Mutations in a minibinder against a DUF5069 protein

The starting design is a helical minibinder of 75 residues, set against the helices and loops of its target, a DUF5069 domain-containing protein from Gammaproteobacteria.

Target sequence: MIVTMQHLRTVPYFGDKPGFCLPLSRQWFARHGLDFRAFVREGIEAERLLATGDGMAAALVQWARECQERDDG

Starting design: SPLIDFFVQYLMNMHMAEMIVDAVVRIGDKKNIQELLDFIKRILREAIEEGEGPYLEDDKKDLDELMKKLEEALN

Backbone model:
């Protein structure tokens, strides 16, 4: 499954404002050896996000799965 | 830097970023305040340079507010 910028900008994680901060997300990707430009352009496999072991990555992946389920339904 | 590592590890979410900035200001260690301010300036500059500007309008406003808190804590 591919996680996209649209998922990152809409994830309901803490508070009332949806989405993750892009400059901070860029730094998080770099920290984990992930290519943020490629992610913005074409998304990233959820398995690569989950491999980081990071709780925020898991929340993003879970949100992407929920979005896909709504679209399928 | 352990502070920056901690900040980045938890902080794709702006709410969490605000909580950490508030804690750093409350503790009052000027070196840590300056370090976090410099980091936020750099990451915002880098995002603009990479052509992400159209995506950044709300994020820039939020990060500017965090920088203002840190600048005030230095003075």
């Amino acid at each position: 499954m591919i996680v996209t910028m649209q998922h990152l900008r809409t994830v309901p994680y803490f508070g009332d404002k949806p989405g993750f901060c892009l400059p901070l997300s860029r730094q998080w990707f770099a920290r984990h050896g992930l290519d943020f430009r490629a992610f913005v352009r074409e998304g990233i496999e959820a398995e690569r996000l989950l491999a980081t072991g990071d709780g925020m990555a898991a929340a993003l992946v879970q949100w992407a799965r929920e979005c896909q389920e709504r679209d399928d339904g | 830097s352990p502070l920056i590592d901690f900040f980045v590890q938890y902080l794709m979410n702006m709410h969490m970023a605000e909580m950490i900035v508030d804690a750093v200001v409350r503790i009052g260690d000027k070196k840590n305040i300056q370090e976090l301010l410099d980091f936020i300036k750099r990451i915002l500059r880098e995002a603009i340079e990479e052509g992400e500007g159209p995506y950044l309008e709300d994020d820039k406003k939020d990060l500017d507010e965090l920088m203002k808190k840190l600048e005030e804590a230095l003075n």

The loop after the binder's first helix places M12 against target F20, S25, W28 and M56, and N13 beside target Y13. Binder helices 1 and 3 cover target L24 and Q27. Helix 4 runs along target C21, L22 and P23 and pairs acidic side chains with target K17, R26 and R37.

All structures and binding effects here are model predictions, and experiments might show otherwise. Each variant is made from the best design so far, the incumbent, and compared with it. Residues belong to the binder unless marked as the target's.

1. Would E52->D tighten or loosen the grip on the target? Neither, in all likelihood: predicted binding is about the same, and the start remains the incumbent. In helix 4, E52 forms a salt bridge with target R26 and rests on target F36. The shorter aspartate gives up both and meets target L22 instead, which suggests that this salt bridge is dispensable.

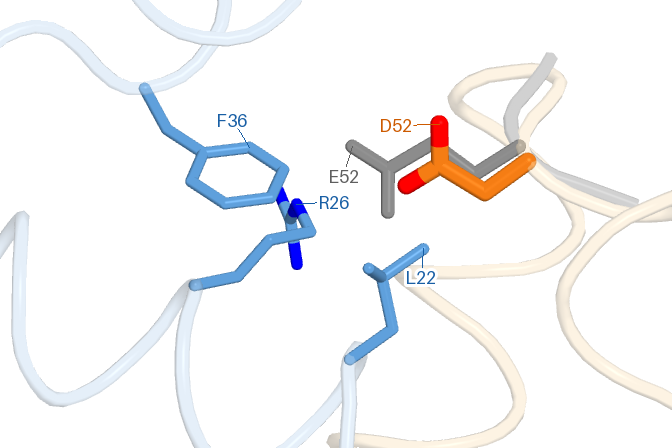
E52->D with the old side chain in gray, the new one in orange, and target L22, R26 and F36 in blue. Each close-up shows one of several predicted models, with close polar atoms joined by dashes; the description keeps to bonds found in a majority of the models.

2. Is D59->I tolerated without loss of affinity? No, predicted affinity falls. D59, in helix 4, lies against target C21 and P23 and hydrogen-bonds to the backbone of target L22. Isoleucine's side chain cannot make that bond, a plausible cause, although the variant cannot be placed reliably enough to examine its contacts.

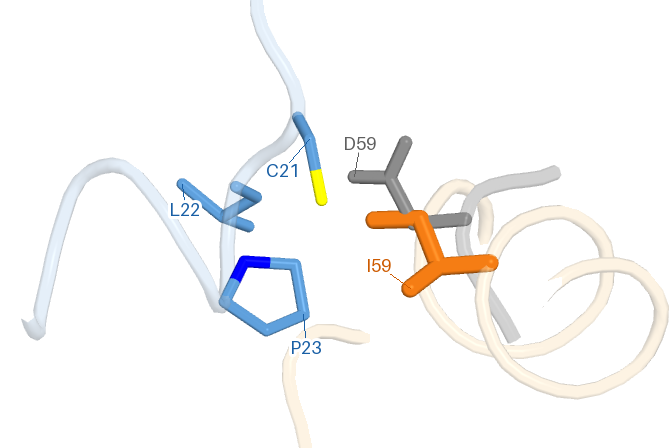
D59->I with target C21, L22 and P23.

3. Is L11->G favourable or unfavourable for binding? Strongly favourable in the prediction, and this variant becomes the incumbent. In the loop after helix 1, leucine only grazes target L24 and M56, and glycine just brushes target L24. The gains lie nearby: M12 reaches target L24, N13 hydrogen-bonds to the backbone of target F14, and H15 meets target G15. Glycine's small size and backbone freedom may let the loop settle more closely.

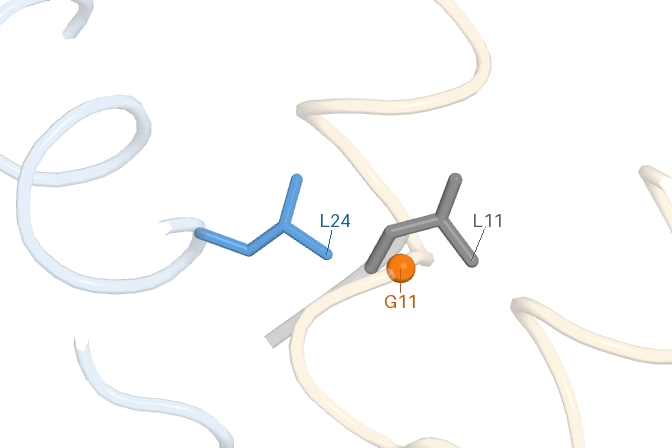
L11->G beside target L24.

4. Would D59->V tighten or loosen the grip? It is predicted to loosen it greatly. In the incumbent, D59 has a salt bridge with target R9 as well as its bond to the backbone of target L22. Valine touches target L22 and P23 but supplies neither polar interaction, probably the main cost. N13 also loses its bond to target F14.

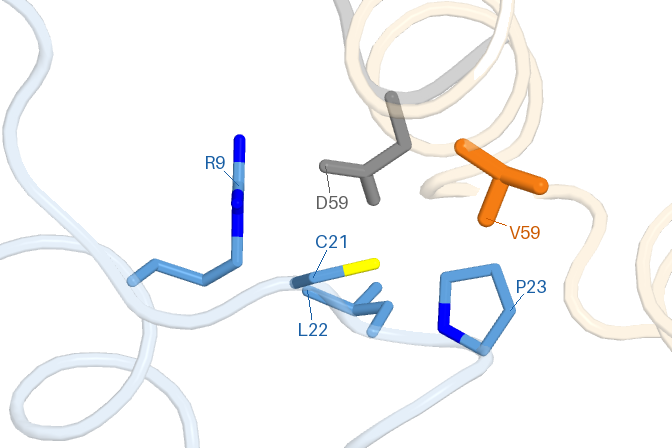
D59->V with target R9, C21, L22 and P23.

5. Can the binder take D59->W without losing affinity? No, computed affinity drops. Tryptophan spreads over target K17, G19, F20, C21 and L22, while this position loses its salt bridge and backbone hydrogen bond. D58 picks up a salt bridge with target R9, but that and the broader contact apparently fail to replace a well-placed carboxylate.

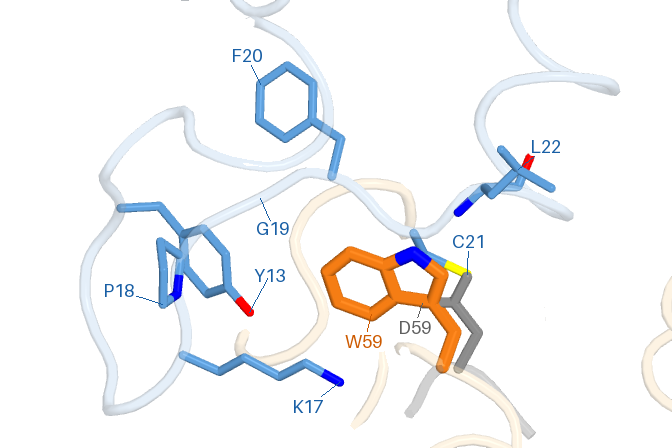
D59->W with target Y13 and the stretch from K17 to L22.

6. Is H15->G favourable or unfavourable for binding? Favourable, as modelled, so it joins L11->G in the incumbent. H15, in helix 2, leans on target F14 and G15, whereas glycine hardly reaches target F14. L63 also leaves target C21. With contacts only lost, they do not explain the improvement.

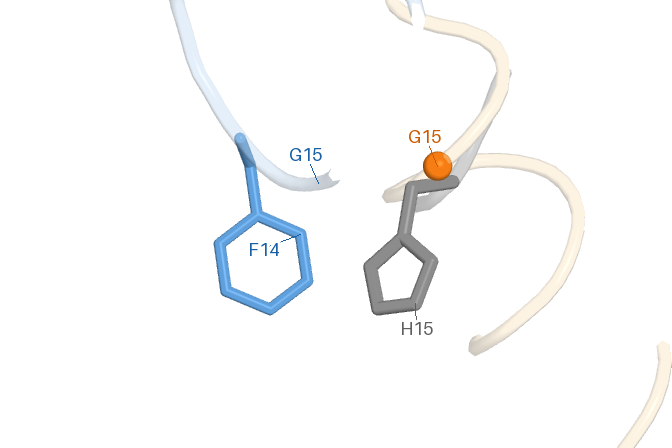
H15->G beside target F14 and G15.

7. Would F7->M strengthen or weaken the hold on the target? Probably neither: predicted binding is similar, and the incumbent keeps F7. Both side chains reach from helix 1 to target L24, so either hydrophobic group seems to serve. Elsewhere, F39 gains target L24, V8 loses target W28, and D5 trades its salt bridge with target R31 for a backbone hydrogen bond.

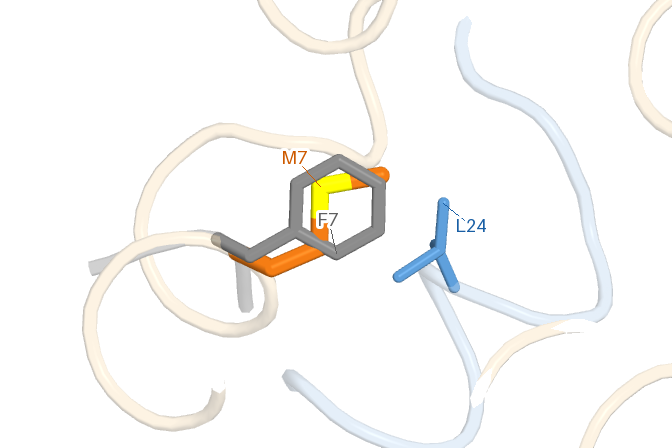
F7->M beside target L24.

8. Is N13->V tolerated without loss of affinity? No, a large loss is predicted. N13 sits among target Y13, F14 and F20 and hydrogen-bonds to the backbone of target F14. Valine keeps those aromatic neighbours and adds target M56, but loses the bond. Despite the hydrophobic surroundings, this loop position appears to need asparagine's particular shape and polarity.

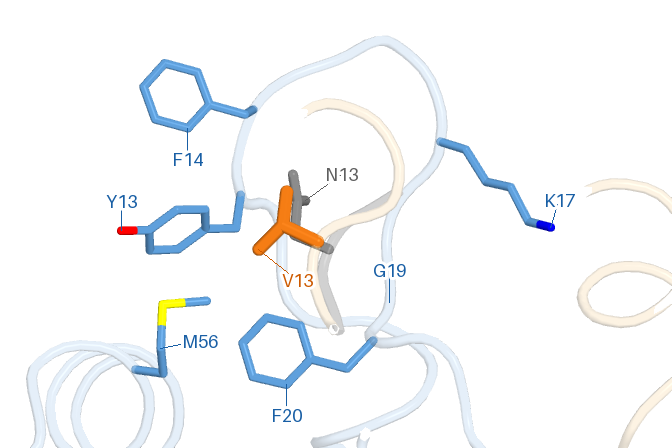
N13->V among target Y13, F14, F20 and M56.

9. Does A47->Q help or hinder binding? It is expected to help, and is carried forward with both glycines. A47, in the loop after helix 3, rests on target P23, while glutamine only skims target R26. E49 gains a salt bridge with target R37 and E52 reaches target L22, though L56 leaves target L22 and P23 and Y55 loses a hydrogen bond to target R9. The benefit may come indirectly from this rearrangement.

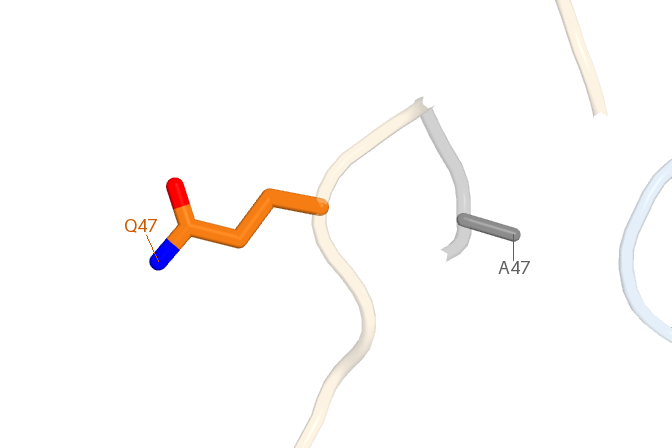
A47->Q with the old binder laid onto the new pose and no target residue near enough to draw.

10. Would D59->I tighten or loosen the grip now that L11->G/H15->G/A47->Q is in place? The modelled grip loosens sharply. Isoleucine touches only target L22, giving up the bond to its backbone, the salt bridge with target R9 and the contacts with target C21 and P23. A new salt bridge between E50 and target R26 seems unable to compensate.

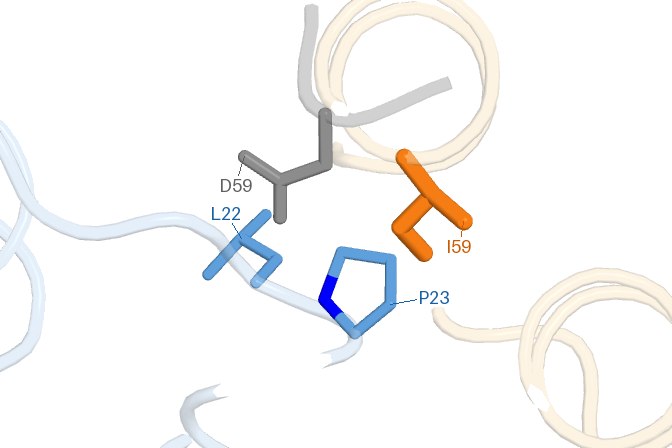
D59->I near target L22 and P23, with the old binder laid onto the new pose.

11. Is affinity preserved with D59->P? No, predicted affinity falls steeply. Of aspartate's partners, proline retains only target P23. It has no charged group and may also distort helix 4. D62 gains a salt bridge with target R9, but pairing that arginine from another position again looks insufficient.

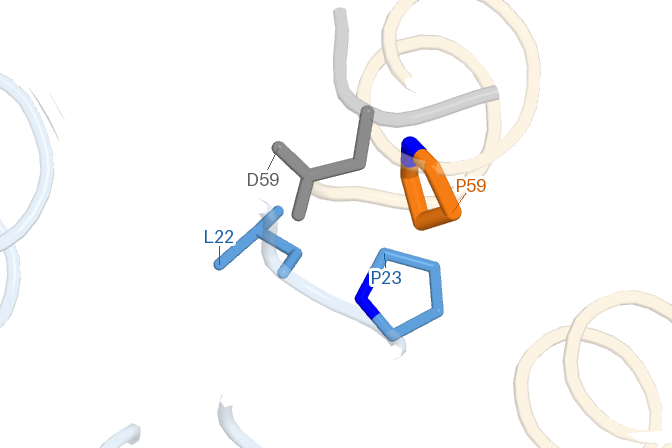
D59->P near target L22 and P23, with the old binder overlaid on the new pose.

12. Is G11->V favourable or unfavourable for binding? Highly unfavourable, by prediction. Glycine makes only glancing contact with target C21 and L24, as valine does with target L24 and M56. Around it, however, V8 loses target W28, Y10 loses target M56 and M12 loses target L24. Like the original leucine, valine may keep the loop from seating its neighbours well.

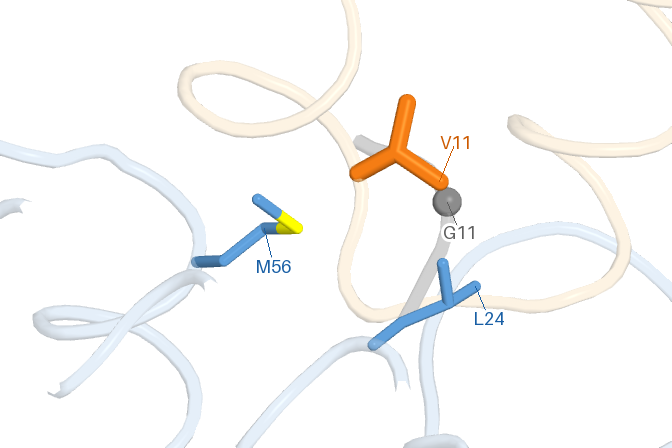
G11->V with target L24 and M56.

13. Would D59->V tighten or loosen the present incumbent's grip? The computed grip is much looser. Valine again lies against target L22 and P23 without aspartate's salt bridge or hydrogen bond, and N13 again loses its bond to target F14. The same result in a different background points to a local need for aspartate's chemistry.

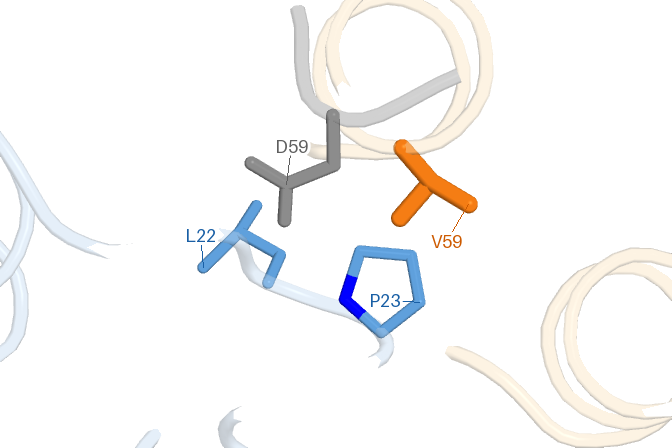
D59->V near target L22 and P23, with the old binder superimposed on the new pose.

14. Is V8->L tolerated without loss of affinity? No, the expected loss is large. From helix 1, V8 fits against target Q27, W28 and R31. Leucine, although bigger, misses target W28, while Y10 comes away from target M56 and F39 from target Q27. The longer side chain may disturb how the helix lies on this surface.

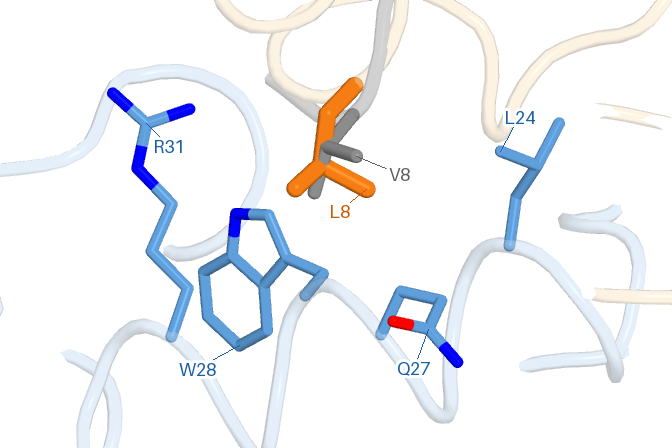
V8->L with target L24, Q27, W28 and R31.

15. Does N13->Q work for or against binding? Heavily against it, as modelled. Glutamine keeps the hydrogen bond to the backbone of target F14 and adds one to that of target K17, but leaves target F20. M16 also loses target Y13, as it does with N13->V. An amide alone therefore seems insufficient, and its reach probably matters too.

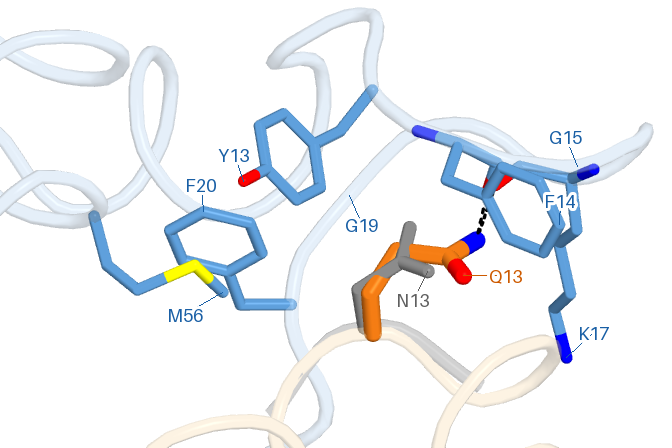
N13->Q among target Y13, F14, K17 and F20.

16. Would D62->L tighten or loosen the grip? It is predicted to loosen it greatly. D62, in helix 4, forms a salt bridge with target K17, whereas leucine finds no lasting partner on the target. E18 gains a salt bridge to that lysine, but N13 loses its bond to target F14. The cost may combine the missing charge pair with a shifted loop.

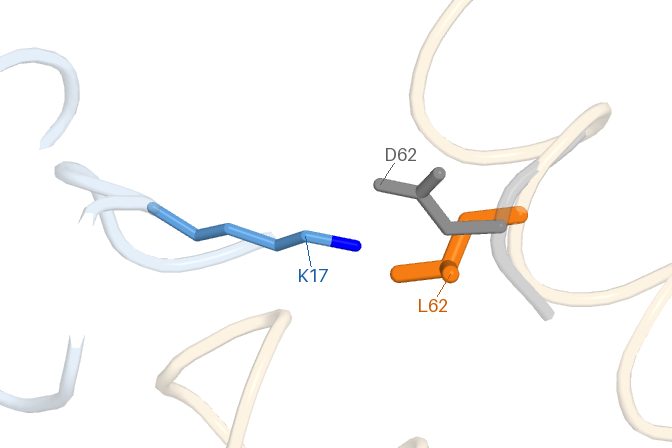
D62->L beside target K17.

The best design overall carries L11->G/H15->G/A47->Q. It is predicted to bind far better than the start, with a confidently modelled interface.

Final design: SPLIDFFVQYGMNMGMAEMIVDAVVRIGDKKNIQELLDFIKRILREQIEEGEGPYLEDDKKDLDELMKKLEEALN

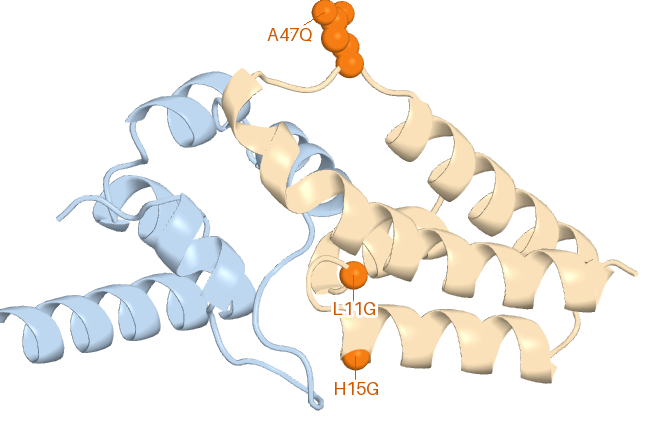
The final complex, with the target in pale blue, the binder in pale orange and the side chains that differ from the start as orange spheres.

Against this target, the predictions favour a closely seated loop after helix 1. Glycine is preferred at position 11 over leucine or valine. Beside it, M12 lies against target F20, L24, S25, W28 and M56 and shares a backbone hydrogen bond with target C21, although no variant tests its replacement. Position 13 favours asparagine, which both fits the target's aromatic residues and bonds to its backbone. In helix 1, position 8 prefers valine to leucine, while position 7 accepts phenylalanine or methionine.

Along helix 4, the predictions favour aspartate at 59, facing target R9 and the backbone of target L22, and at 62, facing target K17. Position 52 accepts either acidic residue. Glycine at 15 and glutamine at 47 are favoured despite making little direct contact. The changes to avoid, by these predictions, are hydrophobic replacements at 13, 59 and 62, and added bulk at 8, 11 and 13, even when the substitution looks conservative.